# A helical minibinder against a CheW-like domain

The starting design is a 68-residue, three-helix minibinder, and its target is a CheW-like domain-containing protein from Erysipelotrichales. All structures and binding outcomes here come from computation, not measurement.

Target: MSEMSAGKRYALELYNDDMTVLLPLSYIGSILPYRDMVFSDAHTVVYQERRLPCFYLEQVMSQTRKQNVFYAVLLQNEDIEAFLFVQKVCGIQELQEQCGKLPAYLQARLTYIQECHLLDQERLAYLLNIRVLLEQHGYDNEKGATYETGKRTY

Starting design: MKTNKEIAEEEGKEFLKKFGKGSKKAKKAVLKLVKNILKKLDPENDKQIYEQAKEFEKYVKKEIAKDN

This is the structural model for those sequences.
């Protein structure tokens, strides 16, 4: 079979301010240009007549600048619906079984990093725990999940 | 009881062995991550973690210097 095999993990590779980040592909709904986003306030966009929270990857990763944001990634599964704004979308990566955790003293503060990967034997990449990341930055899973089950008929 | 330096070196060595061995670029990526974390930590409220991260930073810098 030439299709993605069962049991293999895939992730969307993102790049933001010299950091390579991986998002599990199962969370990815859409990728849109950042400049097409319609904001209802600083933390909320209007998308398909719904109000969705939005987050800048550089802020959640403790980067200090909102520069060079070009893409909006819709994070979407049964519990989560939110936009993540990033500098660059690089493509889909098949995750290798060889991965590892950060040292415990770093992991204690970076709970939103699920594991680390070494892409192409030279590029350190961080697979994100999206639920933890969003919760730590204000996403309310209970309100979001309950609210988001109200799909639009369009 | 292990010191912060001992903890940082033990766990940091294993991490760099897996993610930094054979690649100066990968070690620099680790150093950047540690520097970003140090900016986020409060040395007074996160004293033990801060000290461990500082010791890890020193260790990564030494390992990068060996690649010259």
């Amino acid at each position: 079979m030439s299709e993605m095999s069962a049991g293999k993990r895939y992730a969307l590779e993102l790049y933001n301010d010299d950091m390579t980040v991986l998002l599990p592909l199962s969370y990815i709904g859409s990728i849109l240009p950042y400049r097409d986003m319609v904001f209802s306030d600083a933390h909320t966009v209007v998308y398909q007549e719904r109000r969705l929270p939005c987050f800048y990857l550089e802020q959640v990763m403790s980067q200090t600048r909102k520069q060079n944001v070009f893409y909006a990634v819709l994070l979407q599964n049964e519990d989560i619906e939110a936009f993540l704004f990033v500098q660059k979308v690089c493509g889909i990566q098949e995750l290798q079984e060889q991965c590892g955790k950060l040292p415990a003293y770093l992991q204690a503060r970076l709970t939103y990093i699920q594991e680390c990967h070494l892409l192409d034997q030279e590029r350190l990449a961080y697979l994100l725990n999206i639920r933890v990341l969003l919760e730590q930055h204000g996403y309310d899973n209970e309100k979001g999940a309950t609210y988001e089950t109200g799909k639009r008929t369009y | 009881m292990k010191t912060n330096k001992e903890i940082a070196e033990e766990e940091g060595k294993e991490f760099l062995k897996k993610f930094g061995k054979g690649s100066k670029k990968a070690k620099k990526a680790v150093l950047k991550l540690v520097k970003n974390i140090l900016k986020k930590l409060d040395p007074e409220n996160d004293k033990q973690i801060y000290e461990q991260a500082k010791e890890f930073e020193k260790y990564v810098k030494k390992e990068i210097a060996k690649d010259n």

Binder helix 1 runs from the target's Y105 toward the strand carrying C116 and H117. Helix 2 crosses target L124, Y126, L102 and L110, while helix 3 rests against target P103, Y105, L106 and R109. Each design is compared with the template, the strongest predicted binder up to that point.

## Helices 1 and 2

The first design changes E to I at position 11 and L to A at position 33. Binder E11 hydrogen-bonds to the backbone of target A104, and L33 touches target L102, L110 and Y126. This design is predicted to bind worse, and it cannot be placed reliably on the target. Losing either the hydrogen bond or leucine's bulk could be responsible.

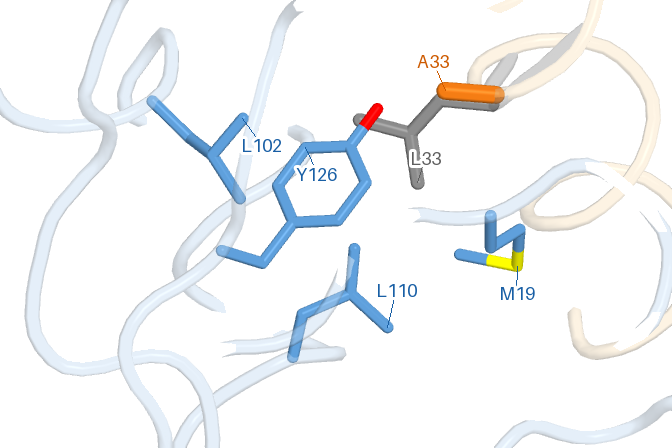
L to A at position 33, overlaid on the template's pose near target M19, L102, L110 and Y126, with the old side chain gray, the new one orange and target residues blue. The close-ups each come from a single predicted structure, whose polar contacts are dashed; the text goes by what most predictions agree on, which may be fewer bonds.

In helix 2, V30 only grazes target L124, and the edit is V to I at position 30. Computed binding goes up, making this the template. I30 sits against L124, so the extra carbon probably fills a small gap, although binder I37 loses contact with target L106.

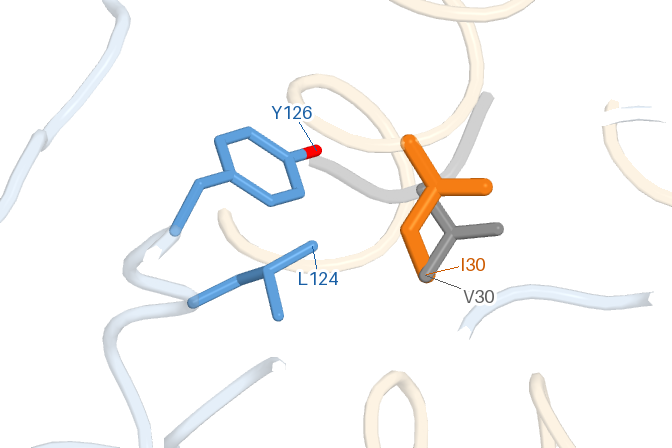
V to I at position 30, with target L124 and Y126.

Next come A to M at position 8 and E to F at position 11. Both original residues touch target Y105; A8 also hydrogen-bonds to it through the backbone, and E11 to the backbone of target A104. The pair is predicted to be strongly deleterious. No dependable pose emerges, so crowding around Y105 is only a guess.

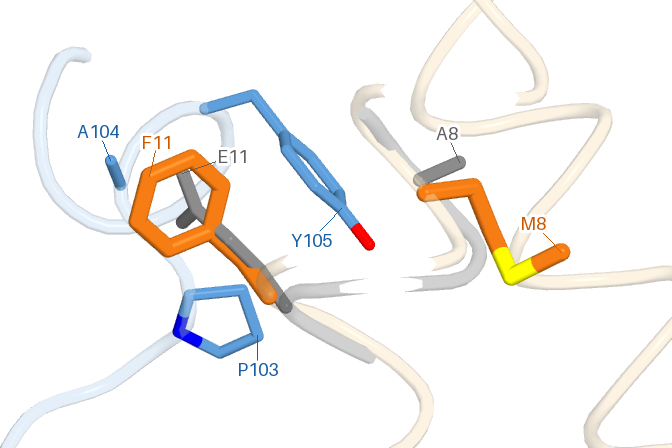
A to M at position 8 and E to F at position 11, with target P103, A104 and Y105.

Binder L33 now lies among target M19, L102, L110, I113 and Y126. With L to Y at position 33, the design is expected to be a far weaker binder. Its placement is uncertain, but an enclosed hydrophobic site plausibly has little room for a rigid ring and its hydroxyl.

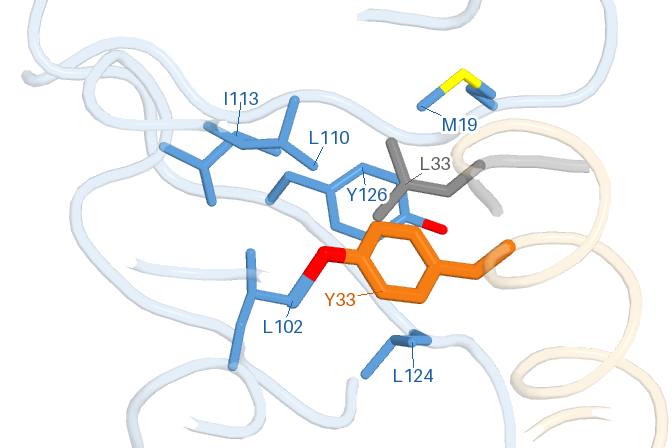
L to Y at position 33, with target M19, L102, L110, I113, L124 and Y126.

One turn along, I to T at position 37 replaces a side chain touching target L110. The edit is predicted to be beneficial and enters the template. T37 meets target L106 instead, and binder K40 gains a hydrogen bond to target Y112, while other contacts lapse. The smaller residue may let the helix settle differently, though the contacts give no clear explanation.

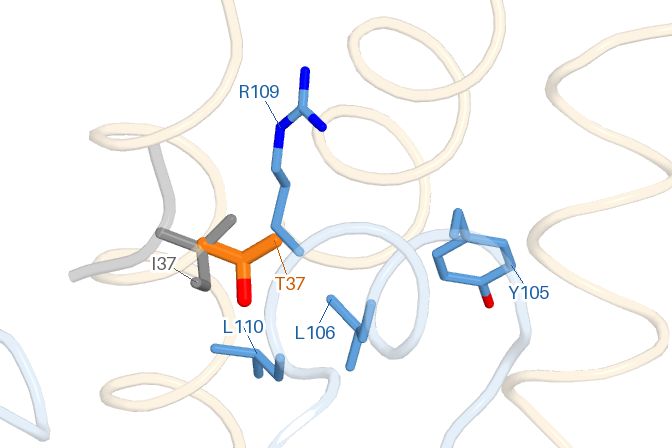
I to T at position 37, with target Y105, L106, R109 and L110.

Binder I30 rests against target L124, and the next edit is I to F at position 30. Computed binding goes down. The ring keeps L124 and reaches target L102, P103 and L106, but binder A8 and G12 lose their hydrogen bonds to target Y105. Isoleucine seems to fill the available space, whereas phenylalanine may push helix 1 aside.

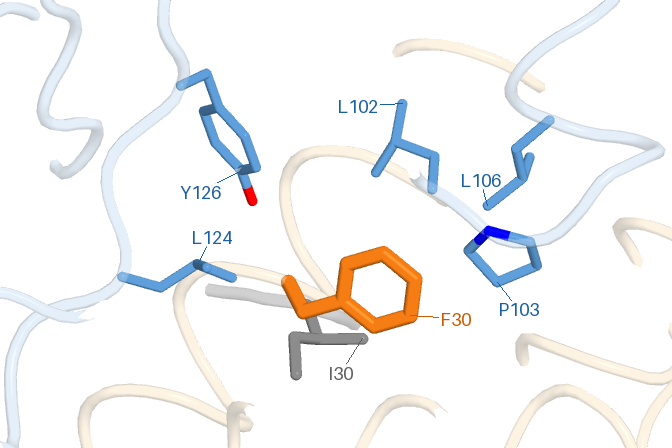
I to F at position 30, with target L102, P103, L106, L124 and Y126.

## Around target Y105 and the E122 strand

This design combines G to S at position 12 with F to Y at position 56. The backbone of G12 hydrogen-bonds to target Y105, and F56 in helix 3 touches target Y105 and L106. It is predicted to bind worse. S12 still bonds to Y105, but Y56 retains only L106, and binder K32 loses its salt bridge to target D18. Either added hydroxyl might disturb the fit.

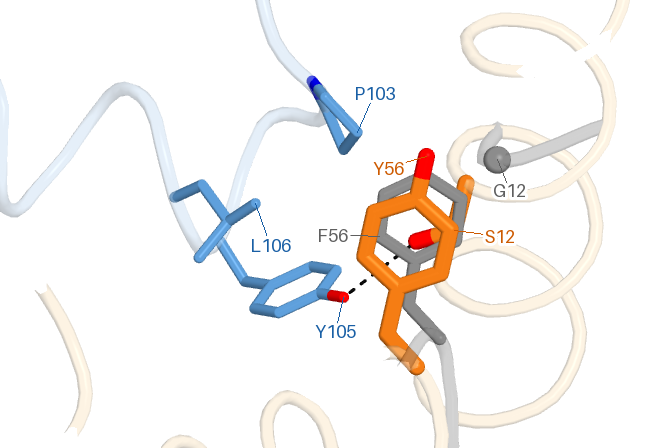
G to S at position 12 and F to Y at position 56, with target P103, Y105 and L106.

Now take S to N at position 23 and A to F at position 53. S23, in the first loop, hydrogen-bonds to the backbone of target E122, while A53 in helix 3 just brushes target Y105. The result is expected to be a stronger binder and becomes the template. N23 preserves the bond, and F53 reaches target L106 and R109. The added packing is a plausible cause, but neither edit is tested alone.

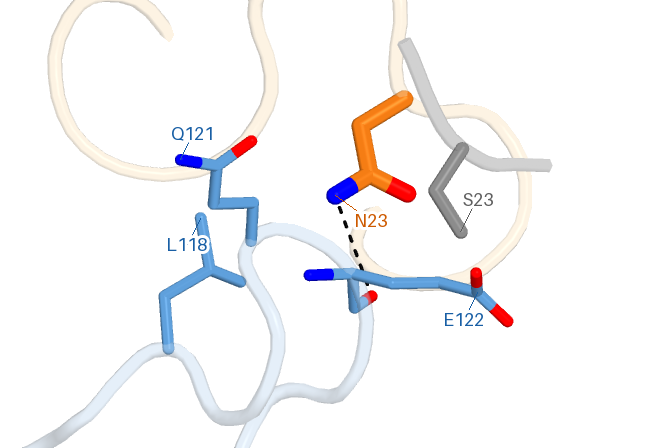
S to N at position 23, with target L118, Q121 and E122.

Binder F19 in helix 1 covers target G100, C116, H117 and L124, and L41 in the second loop leans on target R109. The edits are F to Y at position 19 and L to S at position 41. Computed binding drops sharply. Y19 hydrogen-bonds to the backbone of G100 and C116, and S41 to R109. These bonds may not repay the cost of stripping water from polar groups and giving up leucine's packing.

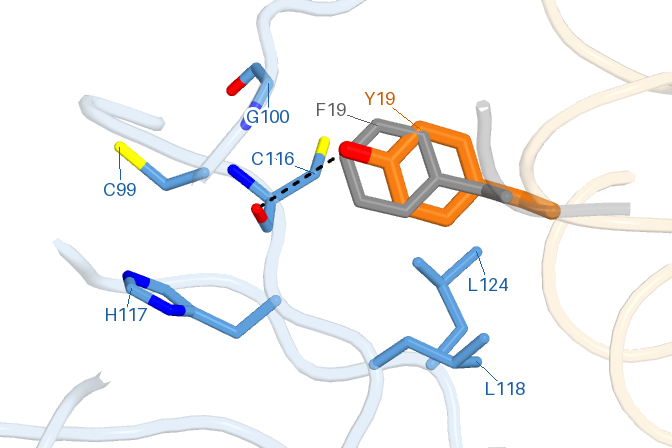
F to Y at position 19, with target C99, G100, C116, H117, L118 and L124.

Back in helix 2, V to A at position 34 trims a residue touching target L106. The edit is predicted to be neutral, and the template keeps valine. A34 makes no lasting contact, while binder A8 regains target Y105. The valine's contact seems dispensable or easily offset.

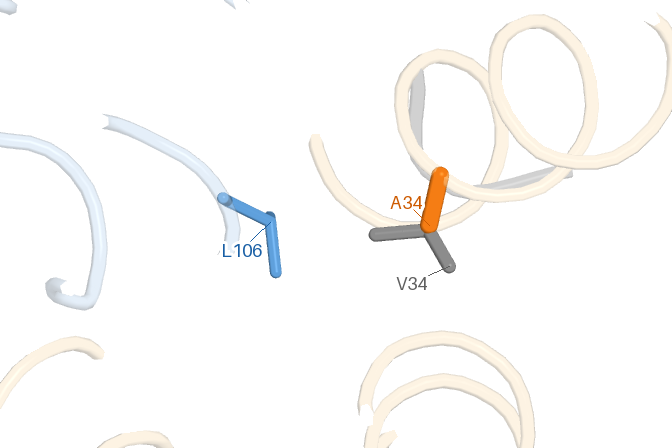
V to A at position 34, with target L106.

## The aromatic residues and their polar border

F to A at position 15 is paired with K to R at position 32. F15 in helix 1 spans target L102, P103, C116 and L124; K32 touches target M19 and forms a salt bridge with D17. This design is predicted to bind much worse, with no trustworthy pose. Since arginine keeps the charge, the missing ring is the likelier cause, though the pairing leaves that unproven.

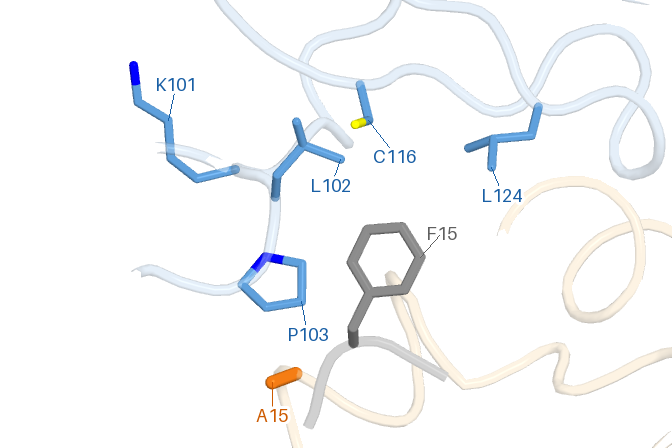
F to A at position 15, overlaid on the template's pose near target K101, L102, P103, C116 and L124.

Binder K18 hydrogen-bonds to the backbone of target C99, and F56 lies against target P103, Y105 and L106. Changing K to E at position 18 and F to H at position 56 is predicted to be highly deleterious. The binder shifts, E18 has no stable partner, and H56 keeps only Y105. Glutamate cannot donate lysine's hydrogen bond and histidine is more polar than phenylalanine, so both may contribute.

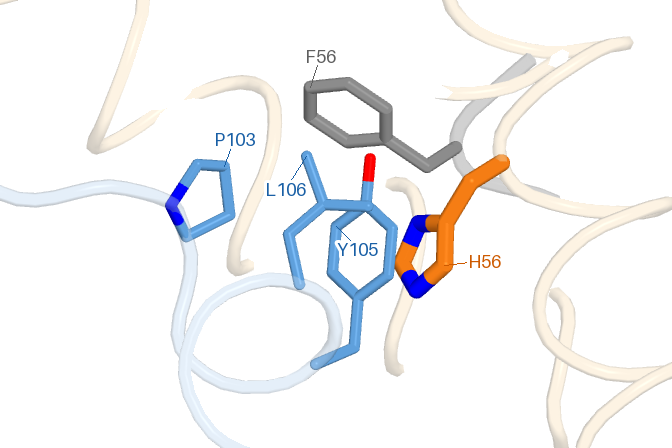
F to H at position 56, with target P103, Y105 and L106.

Within helix 1, the edits are E to Q at position 11 and F to Q at position 19. E11 bonds to the backbone of target A104 and touches Y105, while F19 covers target G100, C116, H117 and L124. A weaker binder is expected. Q11 keeps its bond and adds one to the Y105 backbone, but Q19 only skims target L118 and L124. Lost hydrophobic coverage probably outweighs the added bond.

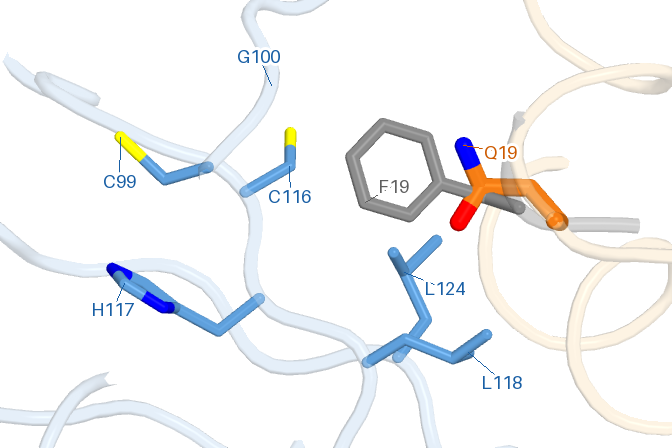
F to Q at position 19, with target C99, G100, C116, H117, L118 and L124.

## The loops facing target S62, R109 and E122

Consider K to E at position 40 with I to F at position 49. K40, at the end of helix 2, bonds to the backbone of target V60 and touches S62 and Q63; I49 in helix 3 has no persistent partner. The design is predicted to bind better and takes over as the template. E40 hydrogen-bonds to S62 and forms a salt bridge with target R109, while F49 lies against target A108 and R109. Charge pairing and ring packing both suit arginine, so either may help.

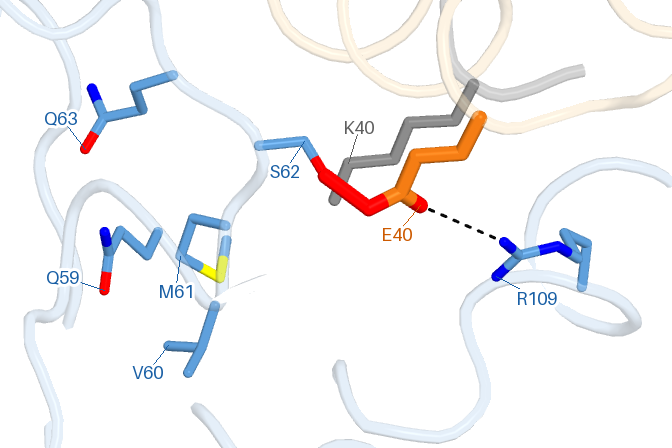
K to E at position 40, with target Q59, V60, M61, S62, Q63 and R109.

Binder N36 touches target S62, and F56 touches target P103 and L106. After N to F at position 36 and F to A at position 56, computed binding falls steeply. F36 adds target M19 and M61, but A56 reaches only Y105, and binder I30 loses target L124 and Y126. The new ring may displace helix 2 or fail to make up for the one removed.

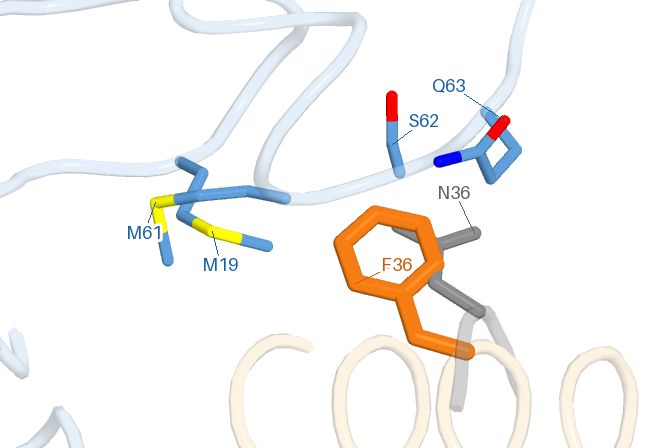
N to F at position 36, with target M19, M61, S62 and Q63.

N to P at position 23 replaces the loop residue that hydrogen-bonds to the backbone of target E122. This edit is predicted to be severely deleterious. P23 still touches E122, but the bond disappears, as does binder K25's contact there. Unlike serine and asparagine, proline cannot donate a hydrogen bond, and it may also distort the loop.

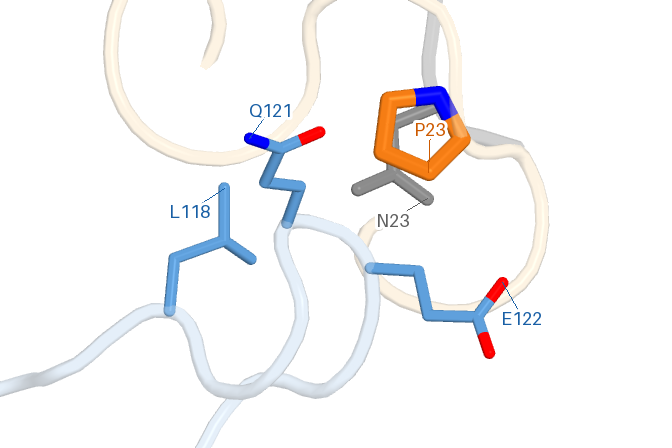
N to P at position 23, with target L118, Q121 and E122.

## What the target asks of a binder

The best design overall carries N23, I30, T37, E40, F49 and F53. It is predicted to bind far better than the starting design, with a confidently modelled interface.

Final design: MKTNKEIAEEEGKEFLKKFGKGNKKAKKAILKLVKNTLKELDPENDKQFYEQFKEFEKYVKKEIAKDN

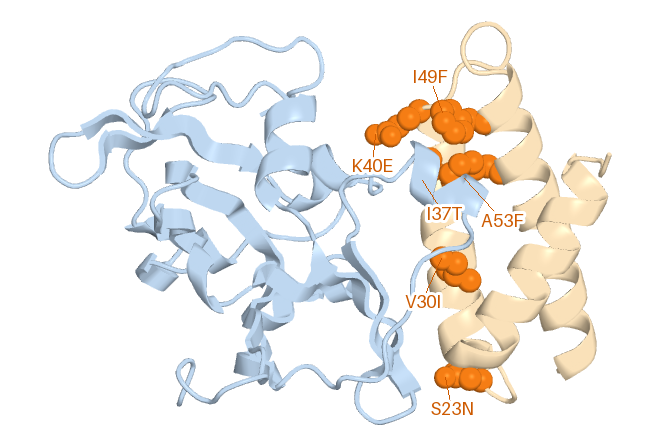
The final complex, with the target pale blue, the binder pale orange and side chains that differ from the start as orange spheres.

The predictions favor medium-sized aliphatic residues at binder positions 30 and 33, against target L124, Y126 and L110, and threonine over isoleucine at 37. They also favor phenylalanine at binder positions 15 and 19 near target C116, and at 49, 53 and 56 along the target's P103 to R109 stretch, although that evidence comes from paired edits.

At the edges, the favored design has a hydrogen-bond donor at position 23 for the target's E122 backbone and an acid at 40 facing target R109. It retains E11 and K18, which bond to the target backbone, and K32 beside target D17 and D18.

The clearest things to avoid are aromatic rings at binder positions 30 and 33 and proline at 23. With less certainty, the predictions also discourage hydrophobic replacements at 11, and smaller or more polar residues at 15, 19 and 56.